The target is a DUF6970 domain-containing protein from Xanthomonadales: MKAATIALALLATLATSGAACATKVQATAPWLDQLVARFQAEAVANPPRRILRYRYRGQTVYYVPPSCCDQPGILYDEAGTQVCEPDGGISGRGDGRCTDFHEQRSAESLIWSDSRSR

The starting binder is a nanobody (VHH): EVQLVESGGGLVQPGGSLRLSCAASGFSFYLFGNIGWVRRAPGKGEELVARINTLFGTTSYADSVKGRFTISADISKNTAYLQMNSLRVEDTAVYYCARIHGDLRRGKLYPDYWGQGTLVTVSS

The predicted pose of the binder on its target:
């Protein structure tokens, strides 16, 4: 029933090394594709948007850094549910639910960055 | 500061309909896509009656309201709605709009902010 999803992910992982500095791991979760599409439908942010993957507290999580000013950073679990704001907001320190995220995260991987200038 | 403001409650006869609205500020449904409706009736606990994840476009409902209630969201207005049809006396409660968070350790969802609530009374 979900065999096409697995097969598509395997075929899509042939993306190769060649890109100078960015990770080439293709996003495989449908919610990640939808989040990327939302960012691409906006004017490019300053700084441009990024999605990074980490290991944290024994799980895979996805981090969207804060955009300008007082907007929060957001941490998503593997199912696409936000689980905390690790930073950003008016205080710059998020929502207090994952205060150790930047100290305890590991296995950083860039999933996507907005390549448009400005 | 996160704010959620509910409206649209009132008195309605059994079998009737109401539409609740929830205007959100201090965060955007654009990135915070999990919004729910929680109700509290006197002498009863909280019940999460409906939830929407706007990133996937998926919804879920408590068994007590399936087929009668519909949750939706307008991301551009930062507003969620609960359409309540075929109302019953047991639907009488204060209804709260809530922002829903995940819990990394258990995979559970929980509300972290909610508004002042709007009273729905179903009475003949």
């Amino acid at each position: 029933m979900k065999a096409a999803t697995i097969a598509l992910a395997l075929l899509a992982t042939l993306a190769t090394s060649g890109a100078a500095c960015a990770t080439k791991v293709q996003a495989t979760a449908p919610w990640l594709d939808q989040l990327v599409a939302r960012f691409q439908a906006e004017a490019v942010a300053n700084p441009p948007r990024r999605i990074l993957r980490y290991r944290y507290r024994g799980q895979t999580v996805y981090y969207v850094p804060p955009s300008c000013c007082d907007q929060p950073g957001i941490l998503y679990d593997e199912a696409g549910t936000q689980v905390c704001e690790p930073d950003g907001g008016i205080s710059g320190r998020g929502d207090g639910r994952c205060t150790d995220f930047h100290e305890q995260r590991s296995a950083e991987s860039l999933i996507w960055s907005d390549s448009r200038s400005r | 500061e996160v704010q959620l403001v509910e409206s649209g409650g009132g008195l309605v006869q059994p079998g009737g309909s109401l539409r609740l609205s929830c205007a959100a500020s201090g965060f955007s449904f654009y990135l915070f896509g999990n919004i729910g409706w929680v109700r509290r009736a006197p002498g009863k606990g909280e019940e999460l009656v409906a939830r929407i994840n706007t990133l996937f476009g998926t919804t879920s409902y408590a068994d007590s309201v399936k087929g009668r209630f519909t949750i939706s969201a307008d991301i551009s207005k930062n507003t969620a709605y609960l359409q309540m049809n075929s109302l019953r006396v047991e639907d009488t409660a204060v209804y709260y709009c809530a922002r829903i968070h995940g819990d990394l350790r258990r995979g559970k969802l929980y509300p972290d902010y909610w508004g002042q609530g709007t009273l729905v009374t179903v009475s003949s």

Numbering is sequential along each chain and follows no antibody scheme. The target's site combines a helical stretch (W31, L35, R38, F39), strand residues (Y56, I74, Y76) and largely polar loops (E42, D77, T81, Q82, E85, R97). All three binder CDRs reach it. The structures and binding outcomes described here are computed, and none has been measured. Each step edits the current lead, initially the starting binder, and is compared with it.

## Step 1: R99→Y + H101→V

In CDR3, R99 forms a salt bridge with target E85 and lies near target R97. Binder H101 rests against target Q82 and V83 and hydrogen-bonds to the V83 backbone. The pair of edits is predicted to be very harmful, and no reliable pose emerges. Losing these polar side-chain contacts may be responsible, but neither edit can be blamed alone.

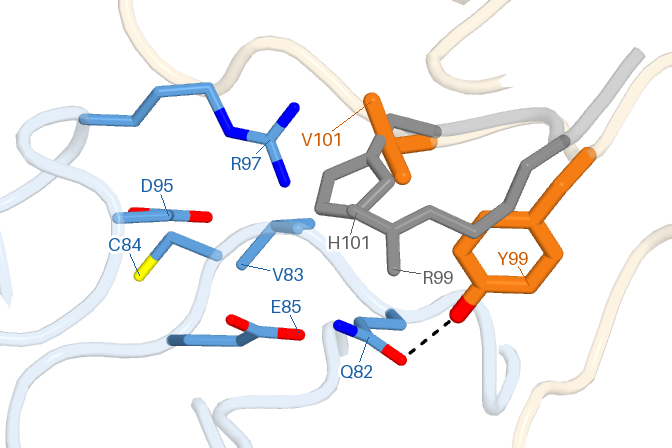
R99→Y + H101→V near target Q82, V83, E85 and R97, with old side chains gray, new ones orange and target residues blue. Each close-up shows one of several predicted models, with close polar atoms joined by dashes; the discussion ignores those that don't recur across predictions.

## Step 2: T54→K

The backbone of CDR2 residue T54 hydrogen-bonds to target R38. Lysine is disfavored by the calculation, which cannot place the binder with confidence. A positive charge near R38 may contribute, though this is tentative without a pose.

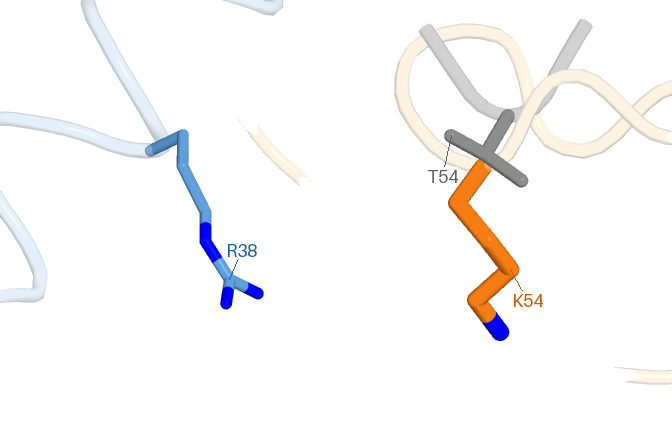
T54→K beside target R38.

## Step 3: G33→E

G33, in CDR1, only grazes target Q82. With glutamate, predicted binding is sharply reduced, and the complex has no dependable arrangement. There may be too little room here for a charged side chain, or the loop may need glycine's flexibility.

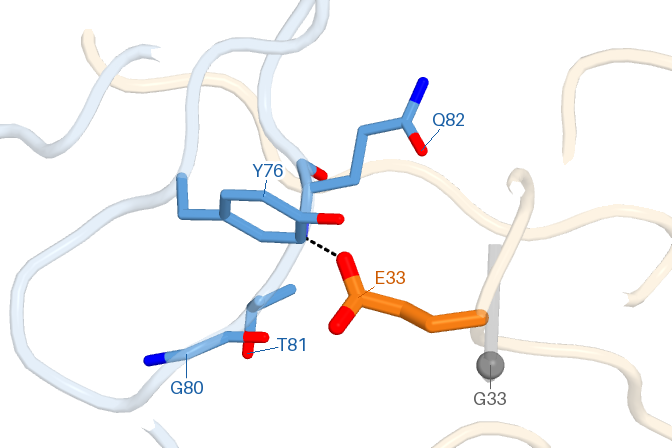
G33→E with target Y76, G80, T81 and Q82.

## Step 4: G102→Q

In CDR3, G102 shares a backbone-to-backbone hydrogen bond with target Q82. The edit is predicted to be deleterious and leaves the pose uncertain. Glutamine could in principle make the same bond, so the contacts do not explain the result.

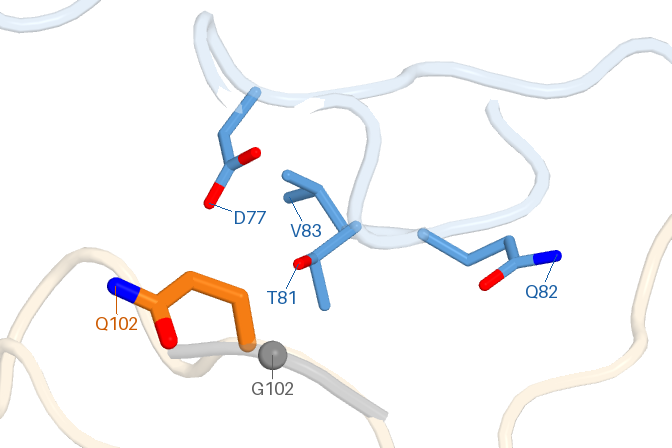
G102→Q with target D77, T81, Q82 and V83.

## Step 5: L31→I + T54→V

CDR1 residue L31 lies against target F39 and I74, with its backbone bonded to target Y76. Binder T54 holds target R38 through its backbone. The calculation strongly disfavors the pair and gives no trustworthy pose. Isoleucine branches closer to the backbone than leucine and may fit the hydrophobic patch poorly, but valine could also contribute.

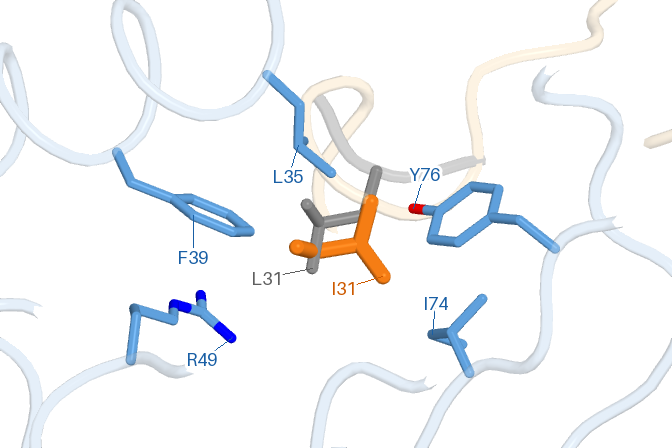
L31→I among target L35, F39, I74 and Y76.

## Step 6: G102→R

Binder G102 still meets the target only through its backbone bond to Q82. Arginine is predicted to be helpful, and this variant becomes the current lead. R102 keeps that bond, lies along target D77 and T81, and forms a salt bridge with D77. Elsewhere, binder L31 gains a backbone bond to target Q82, while binder H101 loses its packing against target V83. Since glutamine was disfavored here, the benefit probably comes from charge pairing more than from added length.

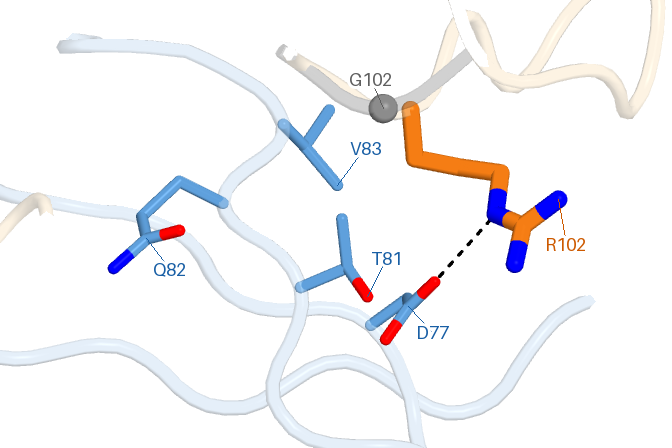
G102→R with target D77, T81, Q82 and V83.

## Step 7: L31→D

Binder L31 contacts target F39 and I74, and its backbone bonds to target Y76 and Q82. Aspartate is predicted to be highly deleterious, with no credible pose. Burying a carboxylate against nonpolar side chains probably strips it of water without offering a partner in return.

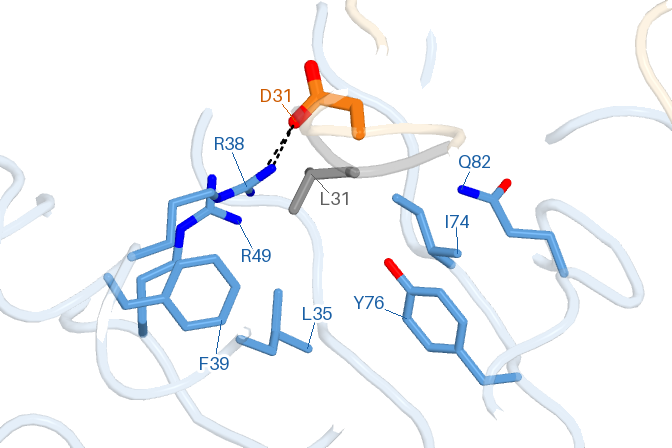
L31→D among target F39, I74, Y76 and Q82.

## Step 8: F29→E

F29, in CDR1, makes only glancing contact with target R38. Predicted binding is reduced by the edit. E29 sits near target E42 and the pose shifts: binder Y30 loses its hydrogen bonds with target R38, and binder L31 leaves target F39. Repulsion between the carboxylates may displace the loop.

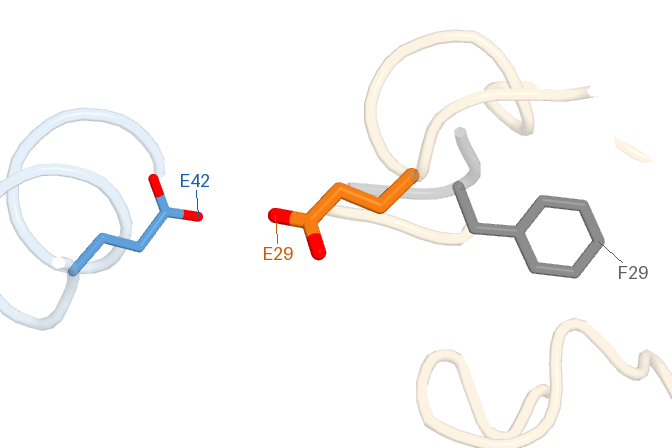
F29→E beside target E42.

## Step 9: L109→Q

CDR3 residue L109 just brushes target T81. Glutamine is favored by the calculation and joins R102 in the current lead. Q109 settles against T81. Binder F32 and L55 gain packing against target C84 and Y76, respectively, and binder N53 bonds to target Q82. A polar side chain may suit this loop edge better, letting the other CDRs seat more closely.

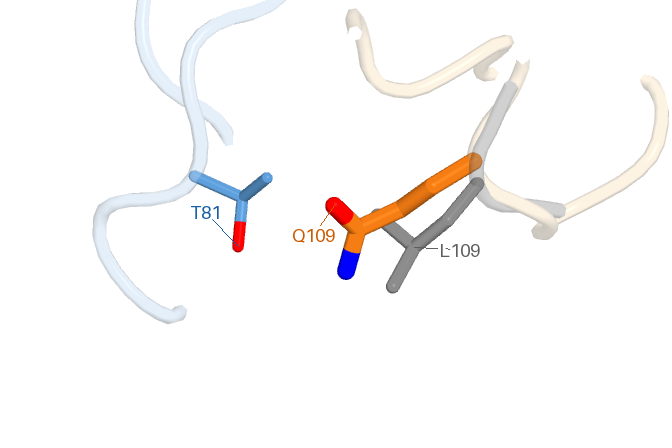
L109→Q beside target T81.

## Step 10: Y30→H + T54→R

In CDR1, Y30 lies across target R38, F39 and E42. Both it and binder T54 hydrogen-bond with R38. The pair is predicted to be roughly neutral and is not carried forward. H30 keeps a backbone bond to R38 and bonds to E42 but lacks tyrosine's packing, while R54 puts a like charge near R38. Binder S28 gains contacts with target P72 and E85, and binder R99 loses its E85 salt bridge. Gains and losses may cancel, so positive charge at position 54 is tolerated at least in this combination.

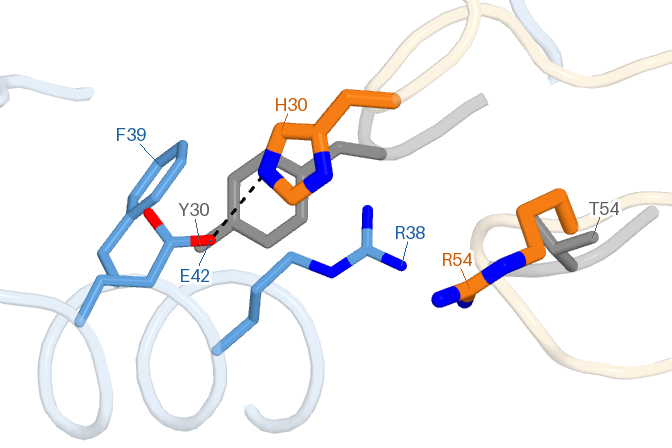
Y30→H + T54→R with target R38, F39 and E42.

## Step 11: Y113→N

Y113, in CDR3, hydrogen-bonds to the backbone of target D95. Asparagine is predicted to be harmful. N113 loses that bond and only skims target R97, while binder F32 loses its packing against target C84 and E85. The shorter side chain probably cannot span the distance that tyrosine does.

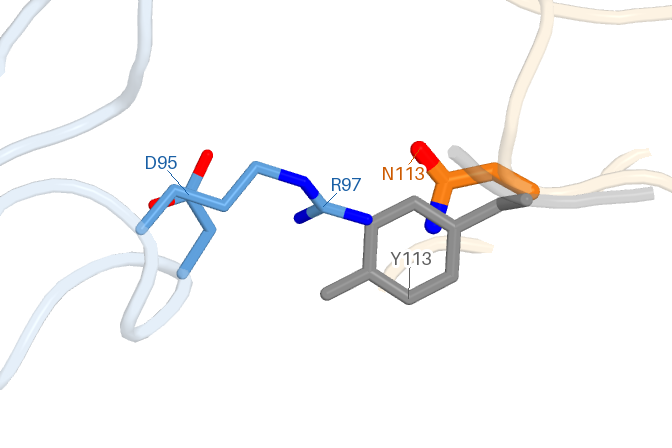
Y113→N with target D95 and R97.

## Step 12: Y30→S + R105→F

Binder Y30 covers target R38, F39 and E42, whereas R105, in CDR3, has no lasting contact. Predicted binding is greatly reduced, and the binder cannot be placed reliably. Loss of the tyrosine ring is a plausible cause, although the effect of F105 cannot be separated from it.

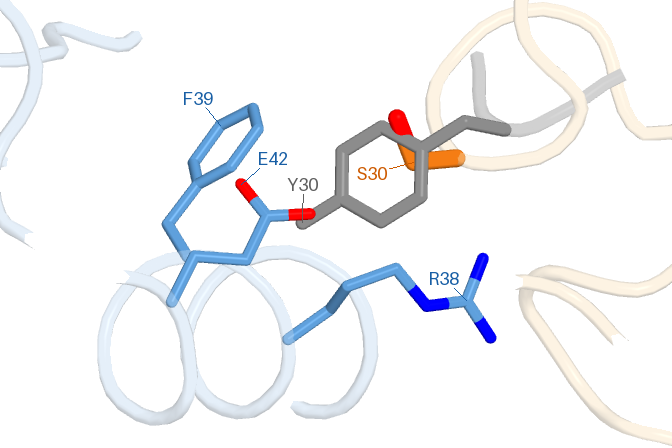
Y30→S with target R38, F39 and E42.

## Step 13: T54→Q + F56→S

In CDR2, the T54 backbone bonds to target R38, and F56 leans on target W31 and G80. The pair is predicted to be beneficial, and both edits enter the current lead. Q54 keeps the R38 bond, while S56 makes only faint contact with target W31 and A79. Binder N53 trades its bond to target Q82 for bonds to target T81 and the G80 backbone, and binder N34 gains a backbone bond to Q82. Removing the bulky ring may let CDR2 settle against this loop, but the credit belongs to the pair.

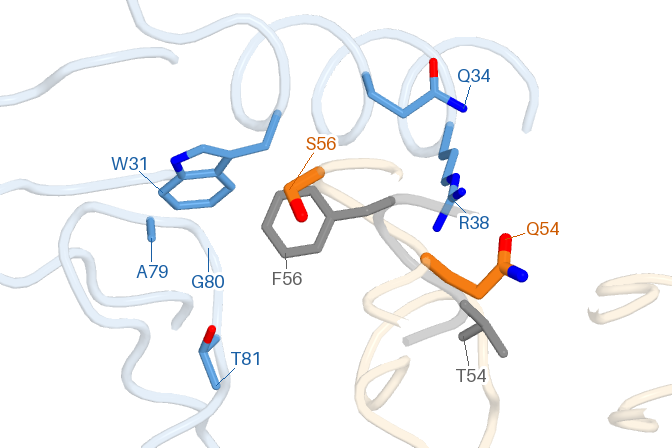
T54→Q + F56→S with target W31, R38, A79, G80 and T81.

## Step 14: L31→W

Binder L31 sits against target F39 and I74, its backbone bonded to target Y76. The calculation disfavors tryptophan. The new residue keeps these contacts and also reaches target R49, V64 and Q82, but binder N34, N53 and Q54 lose hydrogen bonds to target Q82, T81 and R38, respectively. The larger ring may gain local contact at the cost of its neighbors' alignment.

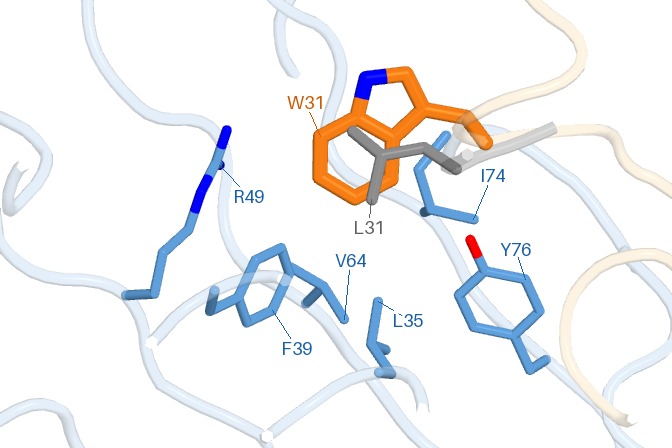
L31→W among target F39, R49, V64, I74 and Y76.

## Step 15: N53→H

CDR2 residue N53 hydrogen-bonds to target T81 and the backbone of target G80. Histidine is predicted to be very harmful. H53 keeps the G80 bond and presses against that residue, but the T81 bond disappears, as does the bond from binder N34 to target Q82. The ring probably cannot reproduce the geometry of the compact amide.

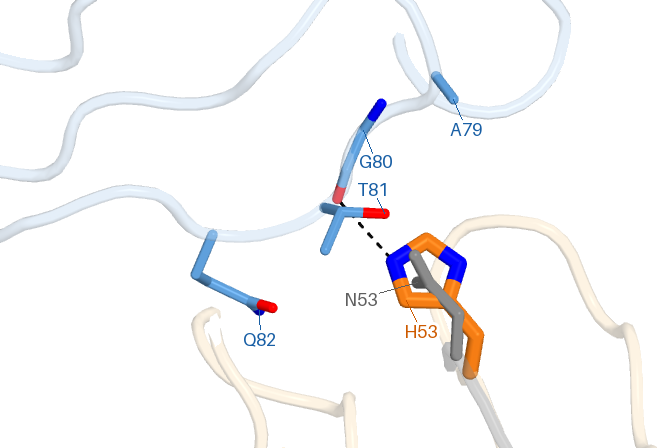
N53→H with target A79, G80, T81 and Q82.

## What the predictions favor

The best design overall comes from step 13 and carries T54→Q + F56→S + G102→R + L109→Q. Its predicted binding is greatly improved over the start, and its interface is modelled with confidence.

Its sequence is: EVQLVESGGGLVQPGGSLRLSCAASGFSFYLFGNIGWVRRAPGKGEELVARINQLSGTTSYADSVKGRFTISADISKNTAYLQMNSLRVEDTAVYYCARIHRDLRRGKQYPDYWGQGTLVTVSS

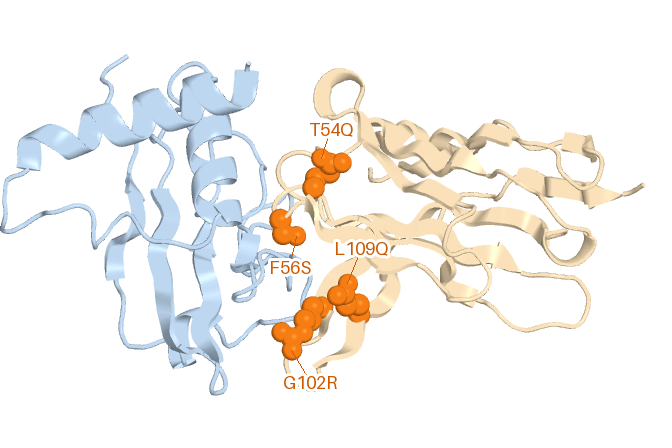
The final complex, with the target pale blue, the binder pale orange and side chains that differ from the start as orange spheres.

On the target's hydrophobic surface, the predictions favor well-fitted nonpolar and aromatic side chains. Binder Y30 covers target R38, F39 and E42; binder L31 meets target F39 and I74; binder F32 lies on target P72 and I74; and binder L55 contacts target W31, L35 and Y76. Binder L104 adds packing against target Y56 and V83. At binder position 31, leucine is preferred to both aspartate and tryptophan.

Along the target's loops, the predictions favor matched charges and precise hydrogen bonds. Binder R102 and R99 pair with target D77 and E85, respectively, and binder H101 engages target R97. The backbones of binder N34, I100 and R102 hold target Q82. Asparagine at binder position 53, glutamine at 109 and tyrosine at 113 are preferred, as is Q54 together with S56.

The predictions argue against acidic residues at binder positions 29, 31 and 33, lysine at 54 and glutamine at 102. They also disfavor extra bulk at 31 or 53, where added packing comes with lost hydrogen bonds.